# Nanobody substitutions against the YhfW Rieske domain

The target is the Rieske domain of YhfW, a putative Rieske 2Fe-2S iron-sulfur protein from Bacillus subtilis.

Target sequence: KPDVQFEDISPGEGKAVTINGRRAGAFRDETGCLHLVDTTCTHLGCEVEWNDSEHTWDCPCHGSRFKPSGEVVEGPAIKPLKQIDLD

Starting nanobody, numbered sequentially along the chain: QVQLQESGGGLVQAGGSLRLSCAASGNISSLRIMGWYRQAPGKEREFVASILISGRAFYADSVKGRFTISRDNAKNTVYLQMNSLKPEDTAVYYCAVWSAFYIPRESDLAYWGQGTQVTVSS

Predicted starting complex, target first:
């Protein structure tokens, strides 16, 4: 069942995961809801990495940064990370 | 659509207990997350507790150890057992449910009840 595969992710925790062969990121918020994003940076396609100190997805290539749910915090990327829909 | 019916609110003395229920009906295929929020007079609505379809529960710090959330998946019903109630727990309590265990960006799949008043007298 898809909803059980992320049970070990704690509130405030982001993790890189693989979903159906695609690289992805999962973040669990304080209410227990998960946020699932494609970790492909929307600038030039580098894989973003979870920054546990700032609670952001950070692109190592050109410094783009994204909120846990994928919204852009800092460019050069201008589009949010793609959302992953398991349904 | 999904309709939510809360019950179990009322007036109780400090130190007392109440049990809230929220039954979901209508076009429900799977309610993956069910929960409770509350809004006190003059304050913004705040998270109280949530429970995943698996039974894993999450609580606001202010209620940990006093409140217990549970659910009956066969009845699509969520419960909130509130023990050791304090006057600051006084609020309208709202049931909320989601059909997904994750929140897509900008999409809101939550359904909300009308609320039930809980009043804790000192």
């Amino acid at each position: 069942k898809p909803d059980v595969q992320f049970e070990d992710i704690s509130p405030g925790e982001g993790k890189a995961v693989t979903i159906n062969g695609r690289r992805a990121g999962a973040f669990r918020d304080e209410t227990g809801c998960l946020h699932l994003v494609d970790t492909t940076c929307t600038h030039l396609g580098c894989e973003v990495e979870w920054n546990d100190s700032e609670h952001t997805w950070d692109c190592p290539c050109h410094g783009s940064r994204f909120k846990p749910s994928g919204e852009v915090v800092e460019g050069p990327a201008i589009k949010p990370l793609k959302q992953i829909d398991l349904d | 659509q999904v309709q939510l019916q809360e019950s179990g609110g009322g007036l109780v003395q400090a130190g007392g207990s109440l049990r809230l229920s929220c039954a979901a009906s209508g076009n429900i295929s799977s309610l993956r997350i069910m929960g409770w929020y509350r809004q006190a007079p003059g304050k913004e609505r705040e998270f109280v507790a949530s429970i995943l379809i698996s039974g894993r529960a999450f609580y606001a710090d202010s209620v940990k150890g006093r409140f217990t959330i549970s659910r009956d998946n066969a009845k699509n019903t969520v419960y909130l057992q509130m023990n050791s109630l304090k006057p600051e727990d006084t609020a309208v309590y709202y049931c909320a449910v989601w059909s997904a265990f994750y929140i897509p960006r900008e999409s809101d799949l939550a359904y909300w009840g009308q609320g039930t008043q809980v009043t804790v007298s000192s």

All structures and outcomes here come from computational prediction rather than laboratory measurement.

## Arg32Val + Phe58Leu

Binder Arg32, in CDR1, forms a salt bridge with target Asp87. Binder Phe58, in CDR2, rests against target Pro11, Arg28, Thr31 and Gly32. Would the binder bind better or worse after Arg32Val + Phe58Leu?

Result: Worse, by prediction, so the starting design remains the parent. No reliable pose emerges. Losing the charge pair, the broad ring or both could be responsible.

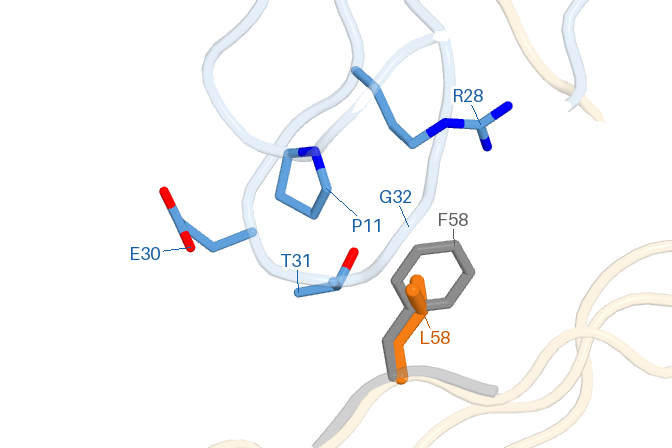
Phe58Leu overlaid on the parent's pose near target Pro11, Arg28 and Thr31, with the old side chain gray, the new one orange and target residues blue. These views use one predicted model apiece and draw its polar contacts as dashes; the text goes by what most predictions agree on, which may be fewer bonds.

## Arg56Val + Phe101Met

Binder Arg56 hydrogen-bonds to the backbone of target Glu7 and Ile9, near the target's similarly charged Arg28. In CDR3, Phe101 touches target Asp3 and Leu34 and pairs backbones with the latter. Is Arg56Val + Phe101Met likely to make the binder stickier?

Result: No, it is predicted to be less sticky, and the parent stays. The pose is uncertain, but any relief of charge repulsion may be outweighed by lost hydrogen bonds or ring packing.

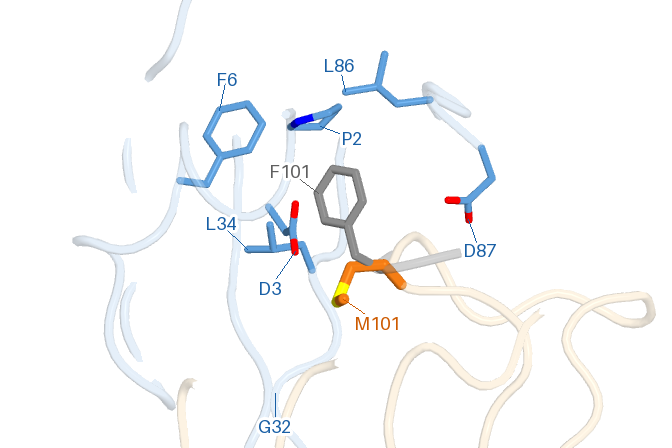
Phe101Met beside target Asp3, Phe6 and Leu34.

## Ala100Arg + Ile103Ala

In CDR3, Ala100 grazes target Asp87, while Ile103 leans on target Cys33 and pairs backbones with target Leu34. Is Ala100Arg + Ile103Ala an upgrade?

Result: Yes, a predicted upgrade, and the new parent. Arg100 forms salt bridges with target Asp85 and Asp87. Ala103 keeps the backbone pairing and touches target His35, and the backbones of binder Phe101 and Tyr102 gain hydrogen bonds to target Asp87. Matching this acidic patch plausibly helps, though the two substitutions are not separated here.

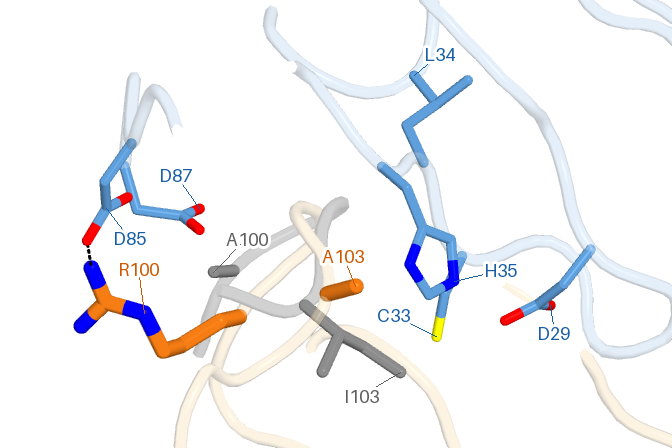
Ala100Arg + Ile103Ala with target Leu34, His35, Asp85 and Asp87.

## Phe58Val + Arg100Lys

Binder Phe58 covers the patch around target Pro11 and Arg28, and binder Arg100 pairs with target Asp85 and Asp87. Would the binder bind better or worse after Phe58Val + Arg100Lys?

Result: Far worse, as computed, with no dependable pose. The parent stays. Lysine preserves the charge, which casts suspicion on the lost ring, but it also lacks arginine's hydrogen-bonding geometry.

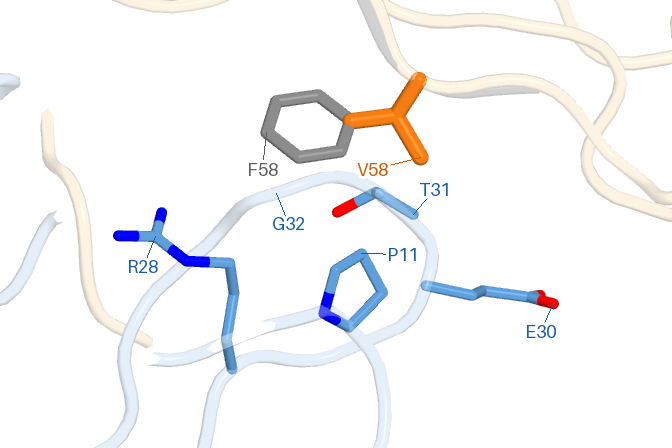
Phe58Val overlaid on the parent's pose near target Pro11, Arg28 and Thr31.

## Leu31Arg

Binder Leu31, in CDR1, has no consistent contact with the target. Is Leu31Arg likely to make the binder stickier?

Result: No, predicted binding is about the same, and leucine stays. Arg31 finds no lasting partner either, although a few contacts change elsewhere. Extra positive charge seems to offer little at this position.

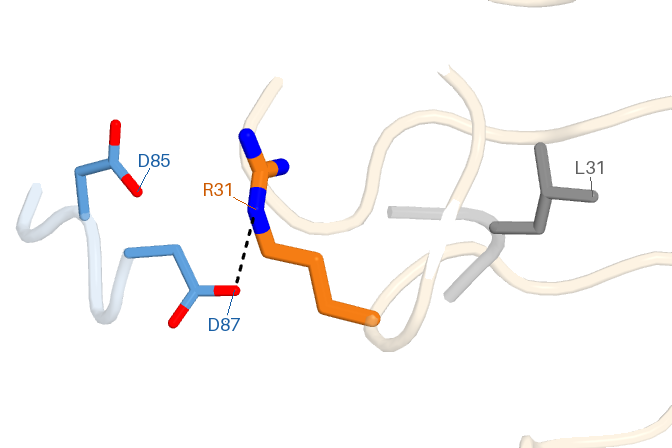
Leu31Arg with target Asp85 and Asp87, the parent overlaid on the variant's pose.

## Trp98Arg

Binder Trp98, at the start of CDR3, does not steadily engage the target. Is Trp98Arg an upgrade?

Result: Yes, a computed upgrade, and it is carried forward. Arg98 only brushes target Cys33, too little to explain the gain. Longer-range attraction to the acidic target is one possibility.

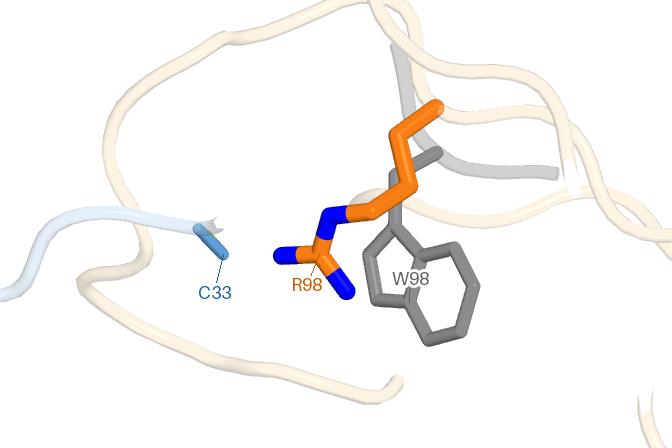
Trp98Arg beside target Cys33.

## Ser54Asp

Binder Ser54, in CDR2, lightly touches target Asp3. Would the binder bind better or worse after Ser54Asp?

Result: Neither, it is expected to be similar, so serine stays. Asp54 makes no persistent contact, while binder Arg98 settles against target Cys33 and binder Tyr102 reaches target Glu7. The serine's marginal contact appears dispensable.

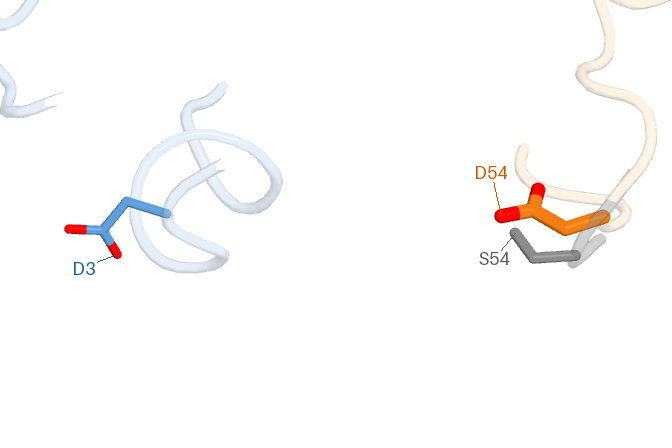
Ser54Asp beside target Asp3.

## Leu52Phe

Binder Leu52, also in CDR2, only just reaches target Asp3 and Gly32. Is Leu52Phe likely to make the binder stickier?

Result: Yes, it is predicted to be stickier and becomes the parent. Phe52 packs against both residues, suggesting that the larger ring fills a gap. Binder Arg56, Arg98 and Arg105 also gain packing against target Glu7, Cys33 and Gln83, respectively.

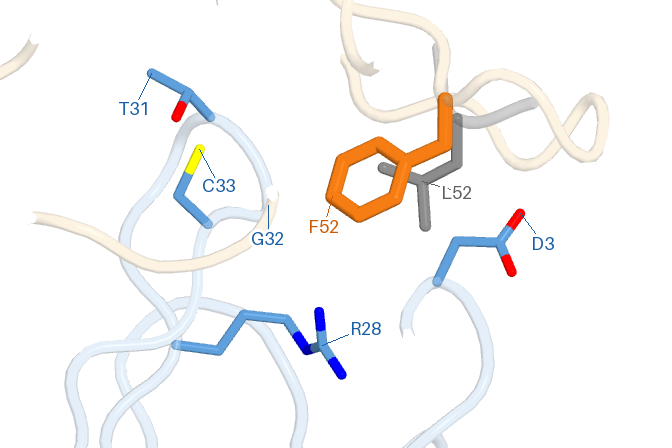
Leu52Phe among target Asp3, Gly32 and Cys33.

## Leu31Arg + Pro104Tyr

Binder Leu31 has no regular target partner, and Pro104, in CDR3, skims target Gln83. Is Leu31Arg + Pro104Tyr an upgrade?

Result: No, more of a sidegrade in the prediction, so the parent stays. Tyr104 lies against target Gln83 and Asp85, while Arg31 remains unengaged. The added contact brings no clear benefit in this pairing.

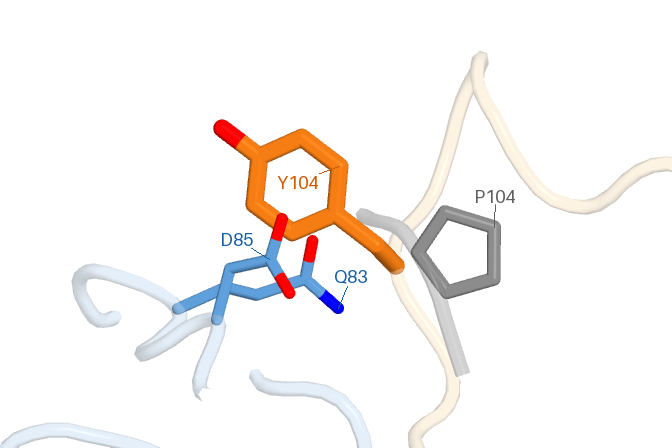
Pro104Tyr beside target Gln83 and Asp85.

## Pro104Tyr + Leu109Pro

Binder Pro104 makes glancing contact with target Gln83, while Leu109, later in CDR3, has no stable target contact. Would the binder bind better or worse after Pro104Tyr + Leu109Pro?

Result: Better, as modelled, and both substitutions are carried forward. Tyr104 again meets target Gln83 and Asp85, binder Arg105 loses its packing against that glutamine, and Pro109 finds no partner. The contacts do not explain the difference from the previous variant. Proline may shape the loop, alone or together with the tyrosine.

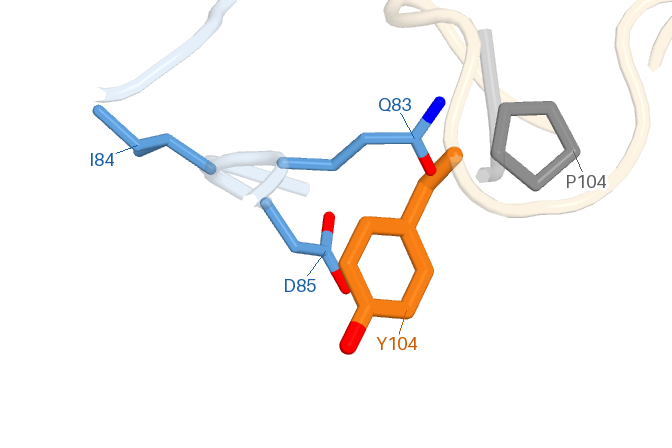
Pro104Tyr with target Gln83, Ile84 and Asp85.

## Tyr102Asp + Tyr104Trp

Binder Tyr102 nestles among target Pro2, Leu34, Leu36 and Leu86 and hydrogen-bonds to target Pro2, Gln5 and Asp87. Binder Tyr104 rests on target Gln83 and Asp85. Is Tyr102Asp + Tyr104Trp likely to make the binder stickier?

Result: No, it is predicted to be far less sticky, and the parent stays. The variant cannot be placed reliably. Putting a carboxylate among leucines is probably costly, though the bulkier tryptophan may contribute.

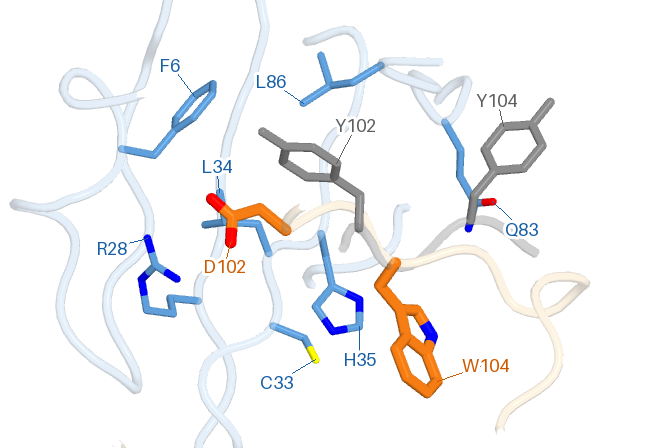
Tyr102Asp + Tyr104Trp with target Leu34, His35, Gln83 and Leu86.

## Phe52Ser + Tyr102Asp

Binder Phe52 covers target Asp3 and Gly32, and binder Tyr102 occupies the target's leucine-rich patch. Is Phe52Ser + Tyr102Asp an upgrade?

Result: No, a large predicted downgrade, and it is dropped. Neither new residue holds a contact, and the binder shifts on the target. Replacing two rings with small polar groups probably removes too much packing, though each one's share is unknown.

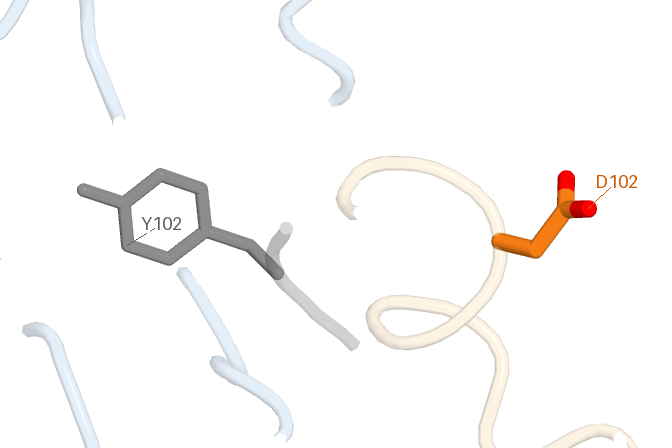
Tyr102Asp, with the parent overlaid on the variant's pose and no target residue near enough to draw.

## Ser50Ile + Phe58Gly

In CDR2, Ser50 hydrogen-bonds to the backbone of target Thr31, and Phe58 covers target Pro11, Arg28, Thr31 and Gly32. Would the binder bind better or worse after Ser50Ile + Phe58Gly?

Result: Far worse, by prediction, with no trustworthy pose. The parent stays. Isoleucine has no hydroxyl for the hydrogen bond and glycine has no side chain for packing, so either loss could matter.

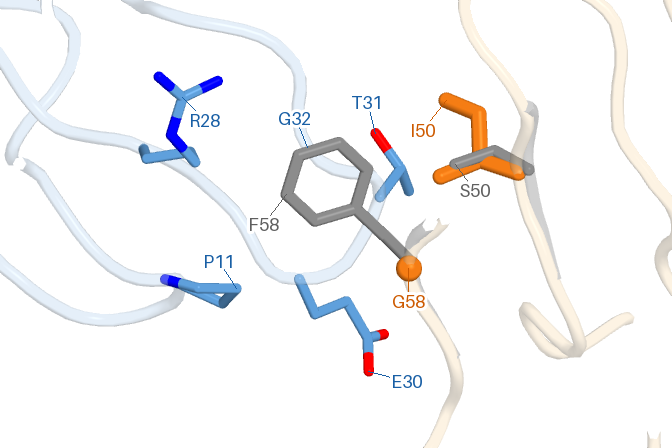
Ser50Ile + Phe58Gly overlaid on the parent's pose near target Pro11, Arg28 and Thr31.

## Arg98Tyr + Arg100Asn

Binder Arg98 touches target Cys33, while binder Arg100 forms a salt bridge with target Asp85 and lies against target Asp87. Is Arg98Tyr + Arg100Asn likely to make the binder stickier?

Result: No, it is expected to be much less sticky, so both arginines stay. The pose is unresolved, but removing two positive charges plausibly reduces attraction to this acidic target.

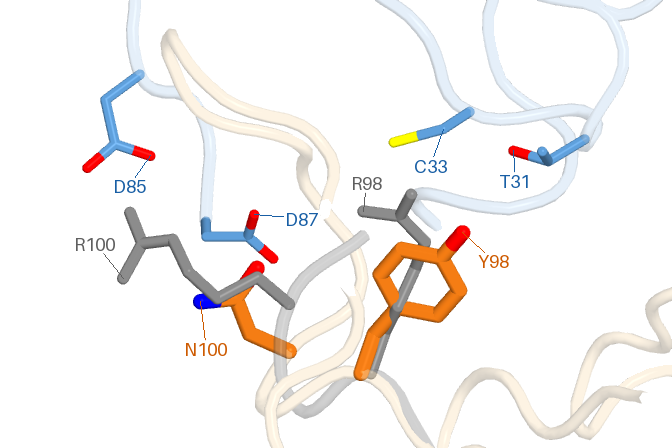
Arg98Tyr + Arg100Asn overlaid on the parent's pose near target Cys33, Asp85 and Asp87.

## Arg100Leu + Ala103His

Binder Arg100 pairs with target Asp85. Binder Ala103 touches target His35 and shares a backbone hydrogen bond with target Leu34. Is Arg100Leu + Ala103His an upgrade?

Result: No, a steep computed downgrade, and the parent stays. The binder moves: Leu100 takes over the backbone bond to target Leu34, and His103 meets target Asp85. The lost salt bridge, extra bulk at binder position 103 or both may push CDR3 out of register.

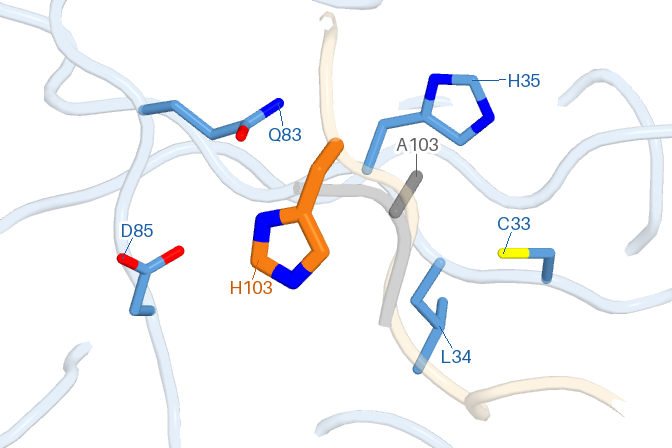
Ala103His with target Leu34, His35 and Asp85.

## Arg100Gln

Binder Arg100 sets its positive charge against target Asp85, alongside target Asp87. Would the binder bind better or worse after Arg100Gln?

Result: Far worse, as modelled, so arginine stays. Gln100 loses the salt bridge and instead pairs backbones with target Leu34, while binder Tyr102 stops packing against target Pro2. This single substitution isolates the importance of Arg100 and suggests that a neutral polar group cannot replace it.

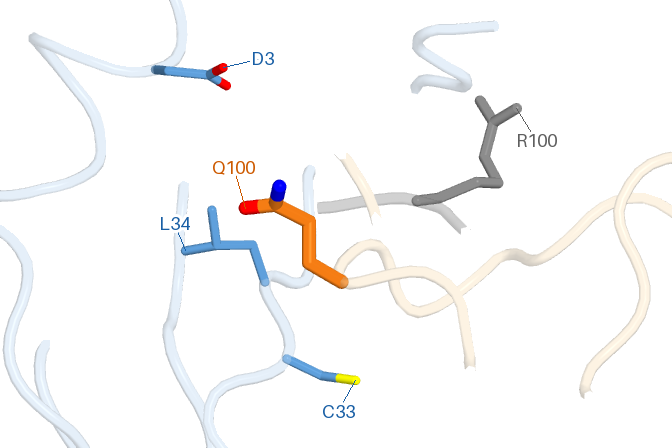
Arg100Gln with target Asp3, Cys33 and Leu34, the parent overlaid on the variant's pose.

## Phe101His

Binder Phe101 rests on target Pro2 and Asp3, and its backbone hydrogen-bonds to target Asp87. Is Phe101His likely to make the binder stickier?

Result: No, predicted binding is essentially unchanged, and phenylalanine stays. His101 keeps the contact with target Pro2 and the backbone bond, and adds a hydrogen bond to target Asp87. That may offset the lost packing against target Asp3 and the lost bond between binder Tyr102 and target Gln5.

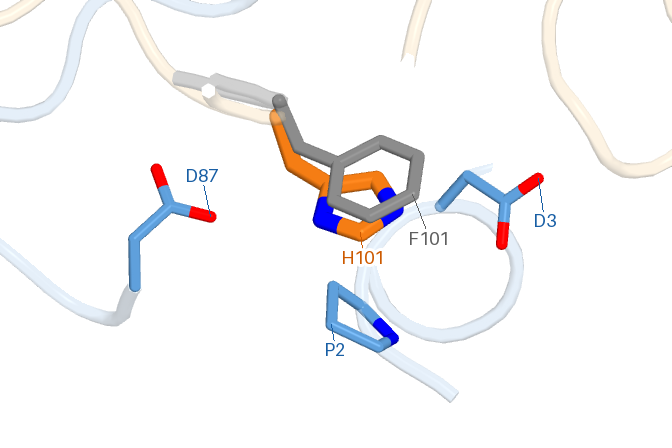
Phe101His among target Pro2, Asp3 and Asp87.

## Tyr102Glu

Binder Tyr102 contacts target Leu34, Leu36 and Leu86, with hydrogen bonds to target Pro2, Gln5 and Asp87. Is Tyr102Glu an upgrade?

Result: No, a large predicted downgrade, and tyrosine stays. The binder repositions, leaving Glu102 with only a backbone hydrogen bond to target Leu34. As in both variants with aspartate here, an acid seems poorly suited to a hydrophobic patch bordered by negative charges.

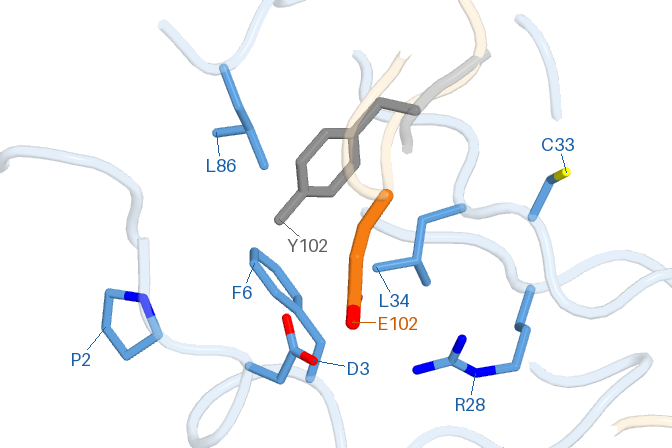
Tyr102Glu with target Pro2, Phe6, Leu34 and Leu86.

## The final design and what the target wants

The best design overall carries Leu52Phe + Trp98Arg + Ala100Arg + Ile103Ala + Pro104Tyr + Leu109Pro. It is predicted to bind far better than the starting nanobody, with a confidently modelled interface.

Final sequence: QVQLQESGGGLVQAGGSLRLSCAASGNISSLRIMGWYRQAPGKEREFVASIFISGRAFYADSVKGRFTISRDNAKNTVYLQMNSLKPEDTAVYYCAVRSRFYAYRESDPAYWGQGTQVTVSS

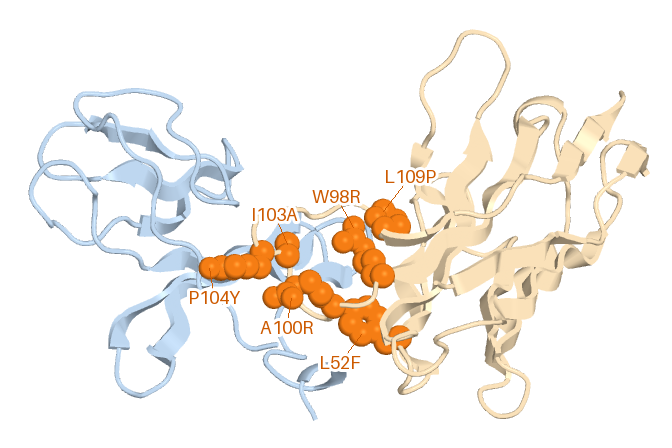
The whole final complex, with the target pale blue, the binder pale orange and side chains that differ from the start as orange spheres.

The predictions most clearly favor two CDR3 residues: Arg100, facing target Asp85 and Asp87, and Tyr102, combining hydrogen bonds with packing against the target's leucines. Single substitutions also support binder Arg98 near target Cys33 and binder Phe52 against target Asp3 and Gly32.

Evidence from paired substitutions is less certain. In the binder, it favors an aromatic Phe58 over target Pro11 and Arg28, Ser50 bonding to target Thr31, a small Ala103 pairing backbones with target Leu34, and Tyr104 together with Pro109. Binder positions 31, 54 and 101 tolerate arginine, aspartate and histidine, respectively, without clear gain.

The predictions argue against giving the binder an acid at 102 or a neutral replacement for Arg100 and, more tentatively, against shrinking its rings at 52 and 58.